# Designing a minibinder against a Hymenobacter DUF4296 protein

The target is a DUF4296 domain-containing protein from Hymenobacter, possibly just one domain of it. All structures and binding outcomes here are computed by a model, and none is measured in an assay.

Target sequence: MKRYSFRLLGWLSALSLLVAACQKPEEVPVPQQLIPRDKMVSLLIEMHLLEARTDAASLPTDSARALFRQQQKNVYWRYEVSDSAFVQSYRYYATHEKDLDDIYATVVDSLSLREARQQEPGSPPPHR

Starting design: MKRIKIKVEGEDEEIIKRLEKAKEKGYAPEFAARLIYQLAKKNNKSIRIELIIEDDDNYYYYFEFEYKKK

Folding the sequences together gives this model.
């Protein structure tokens, strides 16, 4: 009478890989100049529109990157923010998933609406 | 100077192609990655994006944006 009814001796062979994915803790302090969500929405829309316009200009890659950086600084200036405040605020919101989700829901809707209007019959081409 | 690496997996091939195009251009690939994630999530499409940003002080940040279709 020798029966293995059931045995709970399975090391889960889930030794997929022993890779340390993150070397440093992902800790992003609250920026001293945290950009409010509404302003972050506007800035992100501007950056995505700038990317699209830069791409449409059909410039050589190095010229396109230089133009994008120059115009990005103009966006910061017009919105009265520093680039460090923007980068720190973006990183803060990115580590707070609900906050970045809320910001980008508005960004996505705004960009989708603009794309639909450009494809409407009778829409004038952008000349000015 | 920032260094940015992006890996993407997902079920919507057209959206993934848009992100791969943005990576190739290199203007603002980190913004493109988050936009693509939000579009996939809005459309209830499974997607996983790994975003690694290495900044000038030899610190790096690892972000994983994952949505699984319900």
């Amino acid at each position: 009478m020798k029966r293995y009814s059931f045995r709970l001796l399975g090391w889960l062979s889930a030794l997929s890989l022993l890779v340390a994915a993150c070397q440093k803790p992902e800790e992003v302090p609250v920026p001293q100049q945290l950009i409010p969500r509404d302003k972050m929405v506007s800035l992100l829309i501007e950056m995505h529109l700038l990317e699209a316009r830069t791409d449409a200009a059909s410039l050589p890659t190095d010229s396109a990157r230089a133009l994008f950086r120059q115009q990005q600084k103009n966006v910061y200036w017009r919105y009265e923010v520093s680039d460090s405040a923007f980068v720190q605020s973006y990183r803060y919101y990115a580590t707070h998933e609900k906050d970045l989700d809320d910001i980008y829901a508005t960004v996505v809707d705004s960009l989708s609406l603009r794309e639909a209007r450009q494809q409407e019959p009778g829409s004038p081409p952008p000349h000015r | 100077m920032k260094r940015i690496k992006i890996k993407v997996e997902g079920e919507d091939e057209e959206i993934i192609k848009r992100l791969e195009k943005a990576k190739e251009k290199g203007y603002a690939p980190e913004f493109a990655a988050r936009l693509i994630y939000q579009l996939a999530k809005k459309n209830n499409k499974s997607i996983r994006i790994e975003l690694i940003i290495e900044d000038d002080d030899n610190y790096y940040y690892y972000f994983e944006f994952e949505y699984k279709k319900k």

The 70-residue binder lays its second helix across the target's helices. Binder Phe31 rests on target Leu44, Met47 and Phe86, binder Leu35 meets target His48, Tyr104 and Leu111, and binder Arg34, Lys41 and Lys42 pair with the target's Asp101 or Asp109. The preceding loop sets Tyr27 against the target's surface from Glu51 to Phe68, while the third strand reaches target Ala94.

Each mutant carries substitutions in the binder and is compared with the parent sequence, the best design up to that point.

## Mutant 1

Tyrosine goes in place of Arg18, a first-helix residue with no steady target contact. The variant shows reduced predicted binding. The model cannot place it with confidence, so there are no reliable contacts to explain the loss.

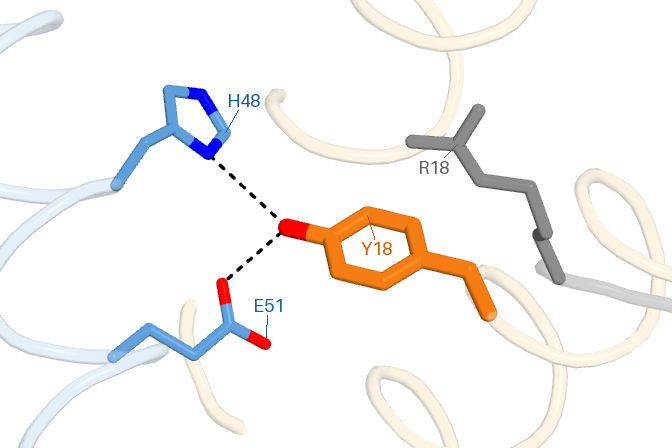
Tyrosine in place of Arg18 near target His48 and Glu51, with the old side chain gray, the new one orange and target residues blue. Throughout, dashed lines are the polar contacts of just the one model drawn; the text goes by what most predictions agree on, which may be fewer bonds.

## Mutant 2

Methionine goes in place of Ala28, a loop residue touching target Phe68. This variant is predicted to associate more readily and becomes the parent sequence. The pose shifts, and Met28 reaches target Met47 and His48 as well as Phe68. Its long, flexible side chain probably fills hydrophobic space that alanine leaves empty.

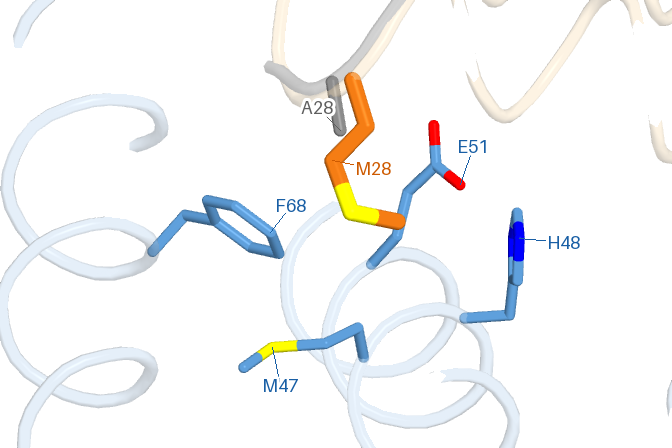
Methionine in place of Ala28, with target Met47, His48, Glu51 and Phe68.

## Mutant 3

Arginine goes in place of Gly26, which grazes target Arg65 and Arg69 from the loop. The sequence is predicted to bind more loosely. Arg26 finds no steady partner, and binder Lys25 loses a backbone hydrogen bond to target Arg65. The turn may need glycine's flexibility, and the nearby target arginines may repel another positive charge.

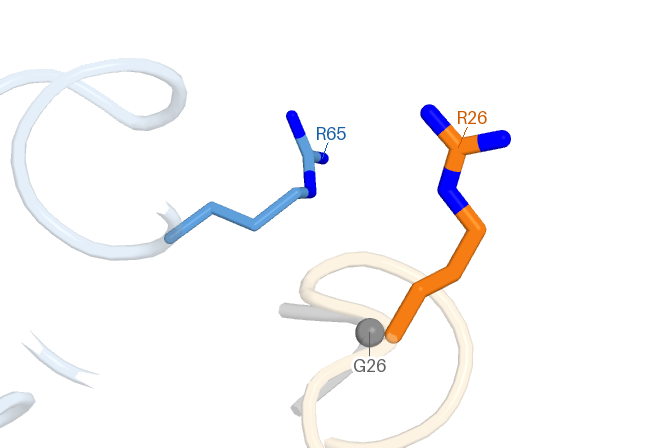
Arginine in place of Gly26, with target Arg65.

## Mutant 4

Tyrosine goes in place of Arg18, and histidine in place of Gln38. Arg18 now brushes target Glu115, while Gln38, in the second helix, hydrogen-bonds to target Asp101 and lies against Tyr104 and Val108. In silico, the pair should raise affinity, and both enter the parent sequence.

Tyr18 hydrogen-bonds to target His48 and Glu51, and His38 keeps glutamine's contacts while also packing against Asp101. Neither can take sole credit. Tyrosine fared poorly in mutant 1, so its effect may depend on Met28 or His38.

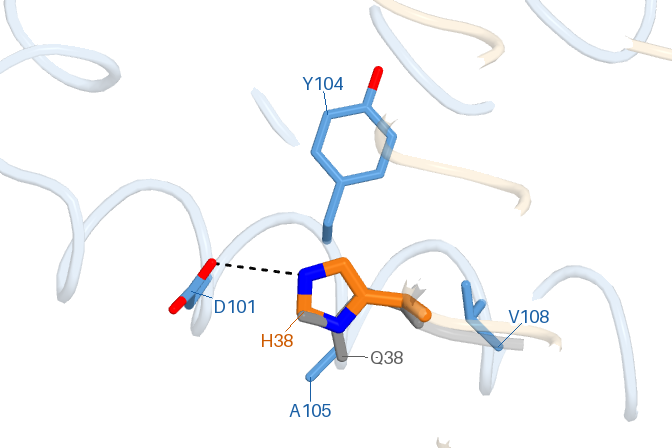
Histidine in place of Gln38, with target Asp101, Tyr104, Ala105 and Val108.

## Mutant 5

Phenylalanine goes in place of Leu35, which sits in the second helix against target His48 and Tyr104. If you make this substitution, predicted binding goes down sharply. The ring adds target Val107, Val108 and Leu111 to its contacts, but binder Tyr27 and Met28 lose hydrogen bonds. The extra bulk probably stops the rest of the binder from settling.

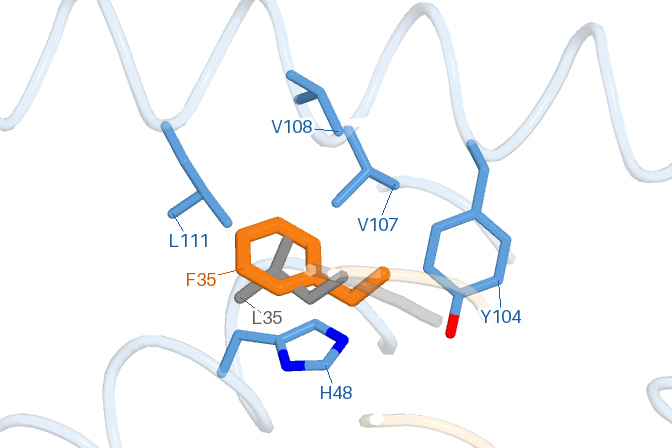
Phenylalanine in place of Leu35, with target His48, Tyr104, Val107, Val108 and Leu111.

## Mutant 6

Leucine goes in place of Phe63, the third-strand residue resting on target Ala94. The variant shows greatly reduced predicted binding. Leu63 makes no steady contact, and the binder's distant loop also loses hydrogen bonds. The ring's reach seems to help hold the whole binder in position.

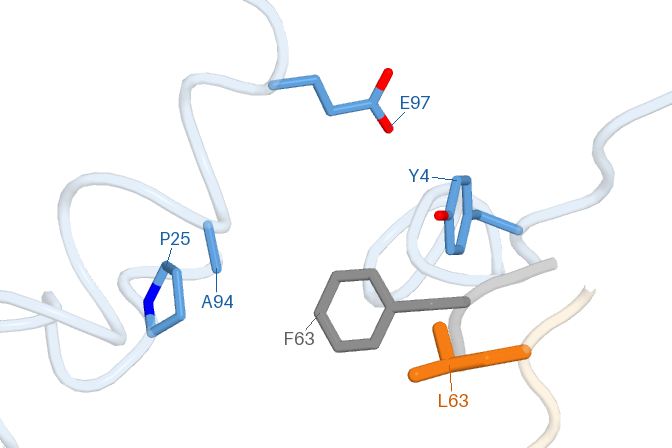
Leucine in place of Phe63, with target Ala94 and Glu97.

## Mutant 7

Methionine goes in place of Leu39, which leans on target Val108 from the second helix. This variant is predicted to associate about as readily as the parent sequence, which keeps leucine. Met39 makes the same contact, suggesting that either hydrophobic side chain serves.

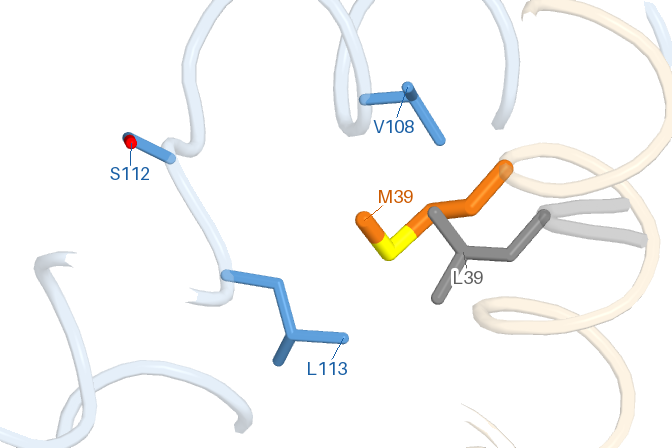
Methionine in place of Leu39, with target Val108, Ser112 and Leu113.

## Mutant 8

Leucine goes in place of Lys25, at the end of the first helix. The lysine hydrogen-bonds to the backbone of target Leu59 and lies along Thr61. The sequence is predicted to bind far more loosely. In a shifted pose, Leu25 meets target Glu51, Thr54, Ala64 and Phe68, all partners of binder Tyr27, which loses its hold on Thr54 and Asp55. Leucine cannot replace lysine's side-chain hydrogen bond, and here it may also crowd the tyrosine.

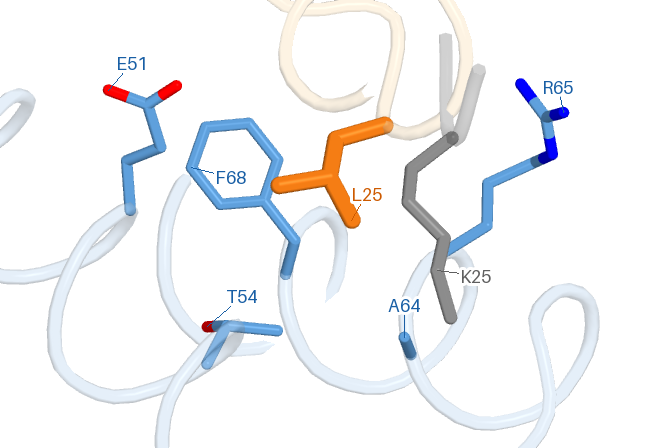
Leucine in place of Lys25, the old binder overlaid on the new pose, with target Glu51, Thr54, Ala64 and Phe68.

## Mutant 9

Arginine goes in place of His38, which hydrogen-bonds to target Asp101 and touches Tyr104 and Val108. In silico, this should lower affinity. Arg38 keeps those neighbors and forms a salt bridge with Asp101, so the contacts do not explain the loss. A compact side chain may simply fit better.

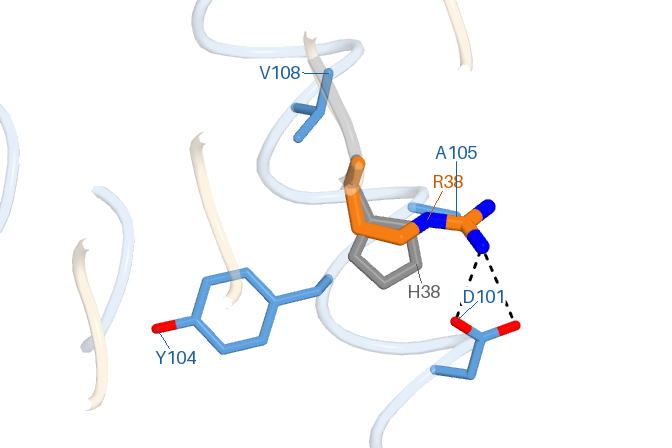
Arginine in place of His38, with target Asp101, Tyr104 and Val108.

## Mutant 10

Aspartate goes in place of Glu24, a first-helix residue that only skims target Thr61. If you make this substitution, predicted binding drops steeply. The pose shifts, and although the Asp24 backbone bonds to target Arg65, binder Gly26 and Tyr27 lose hydrogen bonds to target Arg69 and Asp55. Aspartate favors helices less than glutamate does, which may disturb the adjoining loop.

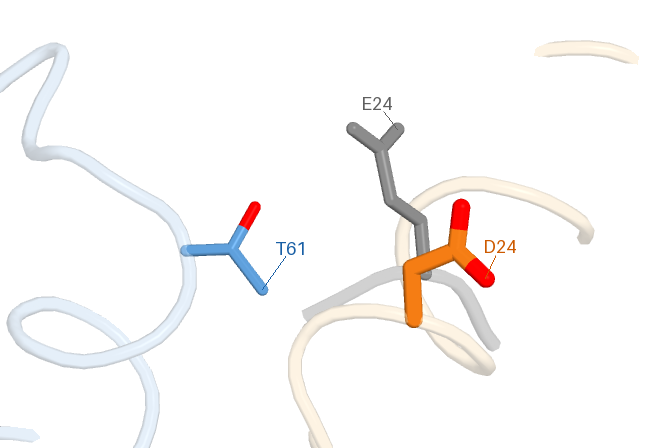
Aspartate in place of Glu24, with target Thr61.

## Mutant 11

Isoleucine goes in place of the same lightly contacting Glu24. The variant shows much weaker predicted binding. Its backbone also bonds to target Arg65, and binder Tyr27 again loses its bond to target Asp55. Since an acidic and a hydrophobic replacement both suffer, glutamate may matter for local shape more than for direct contact.

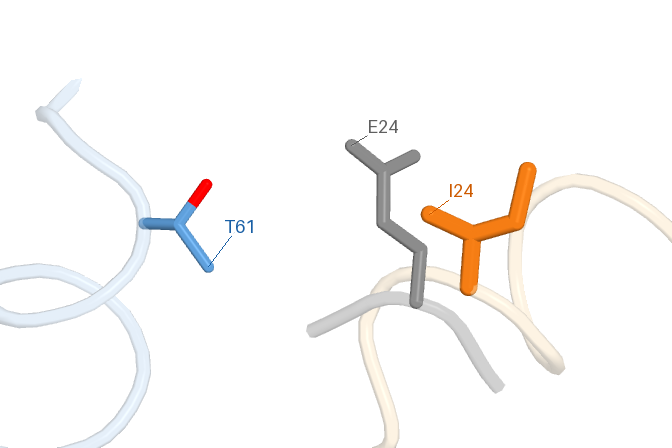
Isoleucine in place of Glu24, with target Thr61.

## Mutant 12

Methionine goes in place of Phe31, which packs from the second helix against target Leu44, Phe86 and Tyr90 and makes a backbone hydrogen bond to Tyr104. This variant is predicted to associate more readily and becomes the parent sequence. Met31 keeps all of these but Leu44, and binder Met28 regains contact with target His48. A slimmer, flexible side chain may let its neighbors seat better.

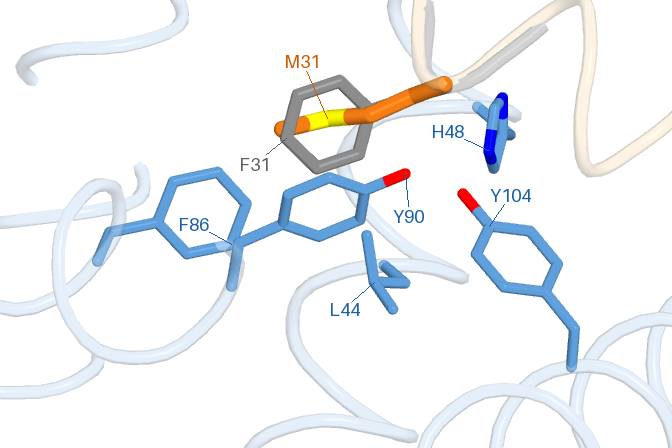
Methionine in place of Phe31, with target Leu44, His48, Phe86, Tyr90 and Tyr104.

## Mutant 13

Valine goes in place of Ala22, and glutamate in place of Tyr27. Ala22, in the first helix, grazes target Glu51. Tyr27 lies against target Glu51, Thr54, Asp55, Ala64 and Phe68, hydrogen-bonding to Asp55 and, through its backbone, to Arg69. The sequence is predicted to bind far more loosely.

The pose shifts, Val22 has no steady contact, and Glu27 forms salt bridges with target Arg65 and Arg69. Losing the ring is the likely cost, though this pair cannot separate the two effects.

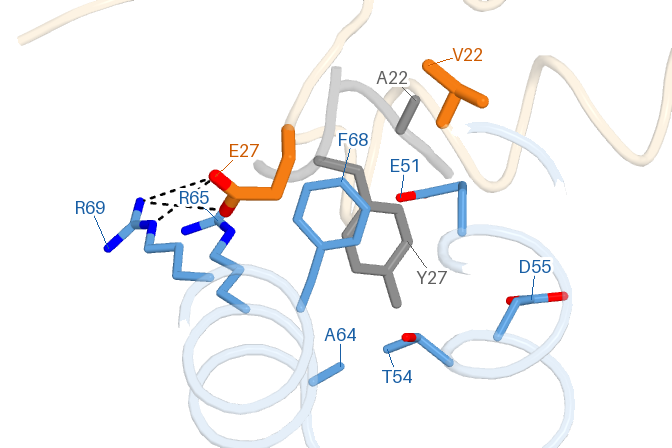
Glutamate in place of Tyr27 and valine in place of Ala22, with target Glu51, Asp55, Arg65, Phe68 and Arg69.

## Mutant 14

Serine goes in place of Ala32, a second-helix residue in faint contact with target His48 and Glu51. In silico, this should lower affinity. Ser32 hydrogen-bonds to Glu51, but binder Lys25 and Tyr27 lose their bonds to target Leu59 and Asp55. The new bond apparently comes at the expense of the loop's fit.

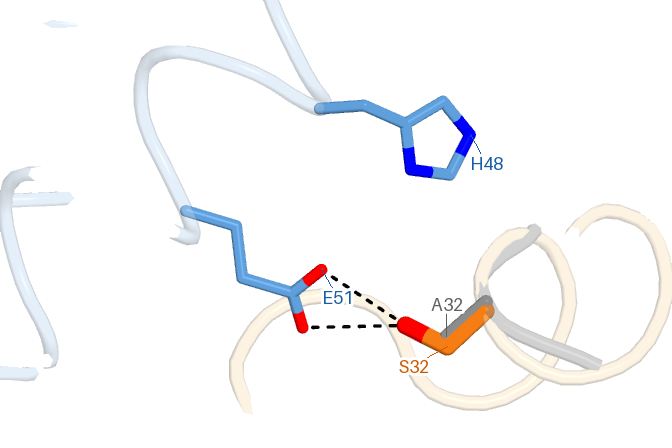
Serine in place of Ala32, with target His48 and Glu51.

## Mutant 15

Glutamate alone goes in place of Tyr27, whose ring spans target Glu51 to Phe68. If you make this substitution, predicted binding falls sharply. The binder shifts, leaving Glu27 only target Arg69 as a partner. This substitution therefore suffices for a large loss, probably because a salt bridge cannot replace the ring's broad packing.

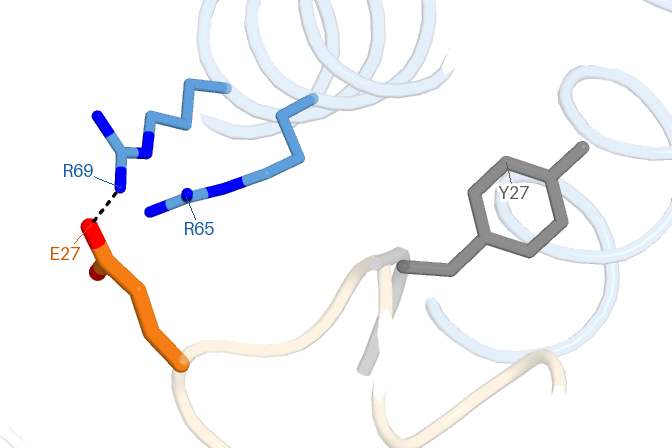
Glutamate in place of Tyr27, the old binder overlaid on the new pose, with target Arg65 and Arg69.

## Mutant 16

Leucine goes in place of Lys25, now with Met31 present. The lysine touches target Thr61 and hydrogen-bonds to Leu59 and, through its own backbone, to Arg65. The variant shows greatly reduced predicted binding. As in mutant 8, the pose shifts, leucine moves onto target Thr54, Ala64 and Phe68, and binder Tyr27 loses its bond to target Asp55.

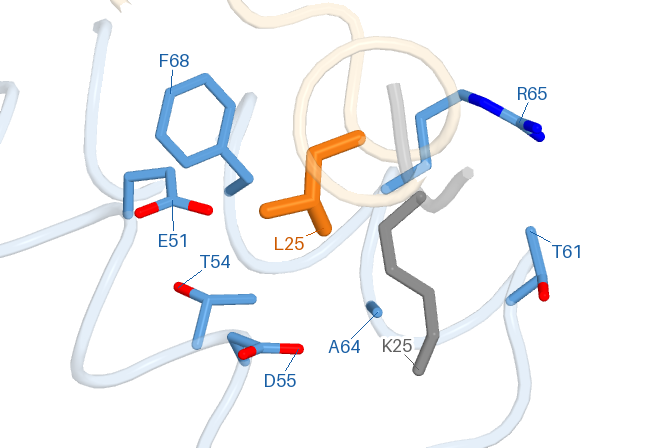
Leucine in place of Lys25, with target Thr54, Asp55, Thr61, Ala64 and Phe68.

## Mutant 17

Arginine goes in place of Lys21, and valine in place of Ala22. These first-helix residues rest on target Asp55 and graze Glu51, respectively. This variant is predicted to associate less readily. Arg21 forms a salt bridge with Asp55, while Val22 adds no new contact. Binder Tyr27 loses its bond to that same aspartate, perhaps through competition, but either substitution could be responsible.

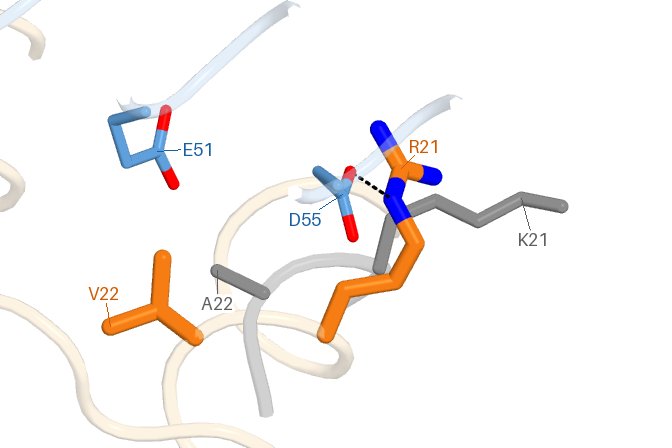
Arginine in place of Lys21 and valine in place of Ala22, the old binder overlaid on the new pose, with target Glu51 and Asp55.

## Mutant 18

Arginine goes in place of Lys21, which touches target Asp55, and leucine in place of Lys25, which meets target Leu59, Thr61 and Arg65. The sequence is predicted to bind more loosely. The pose shifts, Arg21 has no steady partner, and Leu25 touches only Thr61. The loss is smaller than with leucine alone, perhaps because leucine now stays off the surface that binder Tyr27 uses.

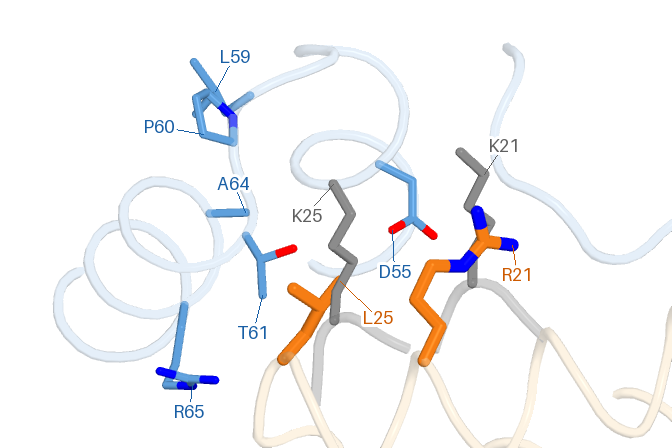
Leucine in place of Lys25 and arginine in place of Lys21, with target Asp55, Leu59, Thr61 and Arg65.

## Mutant 19

Glutamate goes in place of both Lys17, a first-helix residue with no steady contact, and Tyr27, which covers the patch around target Asp55 and Phe68. In silico, the pair should lower affinity substantially. Glu17 finds no partner, and in a shifted pose Glu27 hydrogen-bonds to target His48 but sits near the like charge of Glu51. The missing tyrosine is again a sufficient explanation.

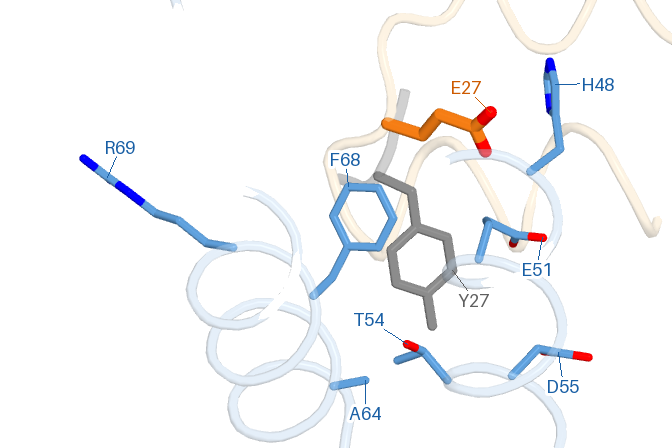
Glutamate in place of Tyr27, with target His48, Glu51, Asp55 and Phe68.

## What the target wants from a binder

The best design is mutant 12, with tyrosine in place of Arg18, methionine in place of both Ala28 and Phe31, and histidine in place of Gln38. It is predicted to bind far better than the starting design, with a confidently modelled interface.

Final design: MKRIKIKVEGEDEEIIKYLEKAKEKGYMPEMAARLIYHLAKKNNKSIRIELIIEDDDNYYYYFEFEYKKK

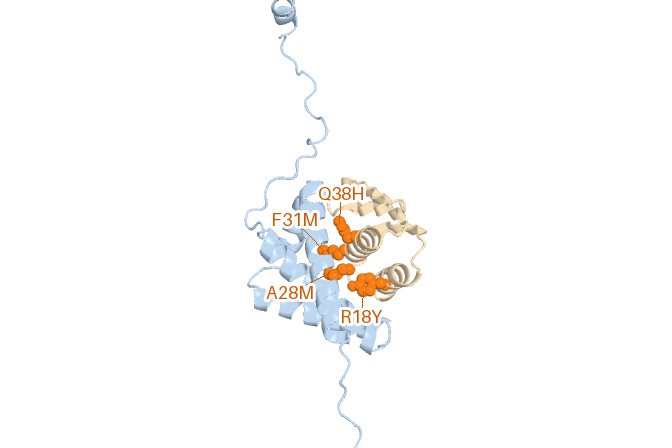
The final complex, with the target pale blue, the binder pale orange and the substituted side chains as orange spheres.

The predictions favor flexible hydrophobic side chains at the center of the interface: binder Met28 against target Met47, His48 and Phe68, and binder Met31 against target Phe86 and Tyr90. Beside them, binder position 35 prefers leucine to phenylalanine, and position 39 accepts leucine or methionine.

Aromatic rings suit the flanks, with binder Tyr27 across target Asp55 and Phe68 and binder Phe63 on target Ala94. Binder Tyr18 and His38, favored as a pair, meet target Glu51 and Asp101. Binder Glu30, Arg34 and Lys42 supply salt bridges to target Arg91, Asp101 and Asp109, though no mutant tests them.

The predictions also favor keeping binder Glu24, Lys25, Gly26 and Ala32, which appear to preserve the loop's fit. They argue against adding bulk at position 35, removing the rings at 27 or 63, and gaining a salt bridge or hydrogen bond at the expense of the loop's existing contacts.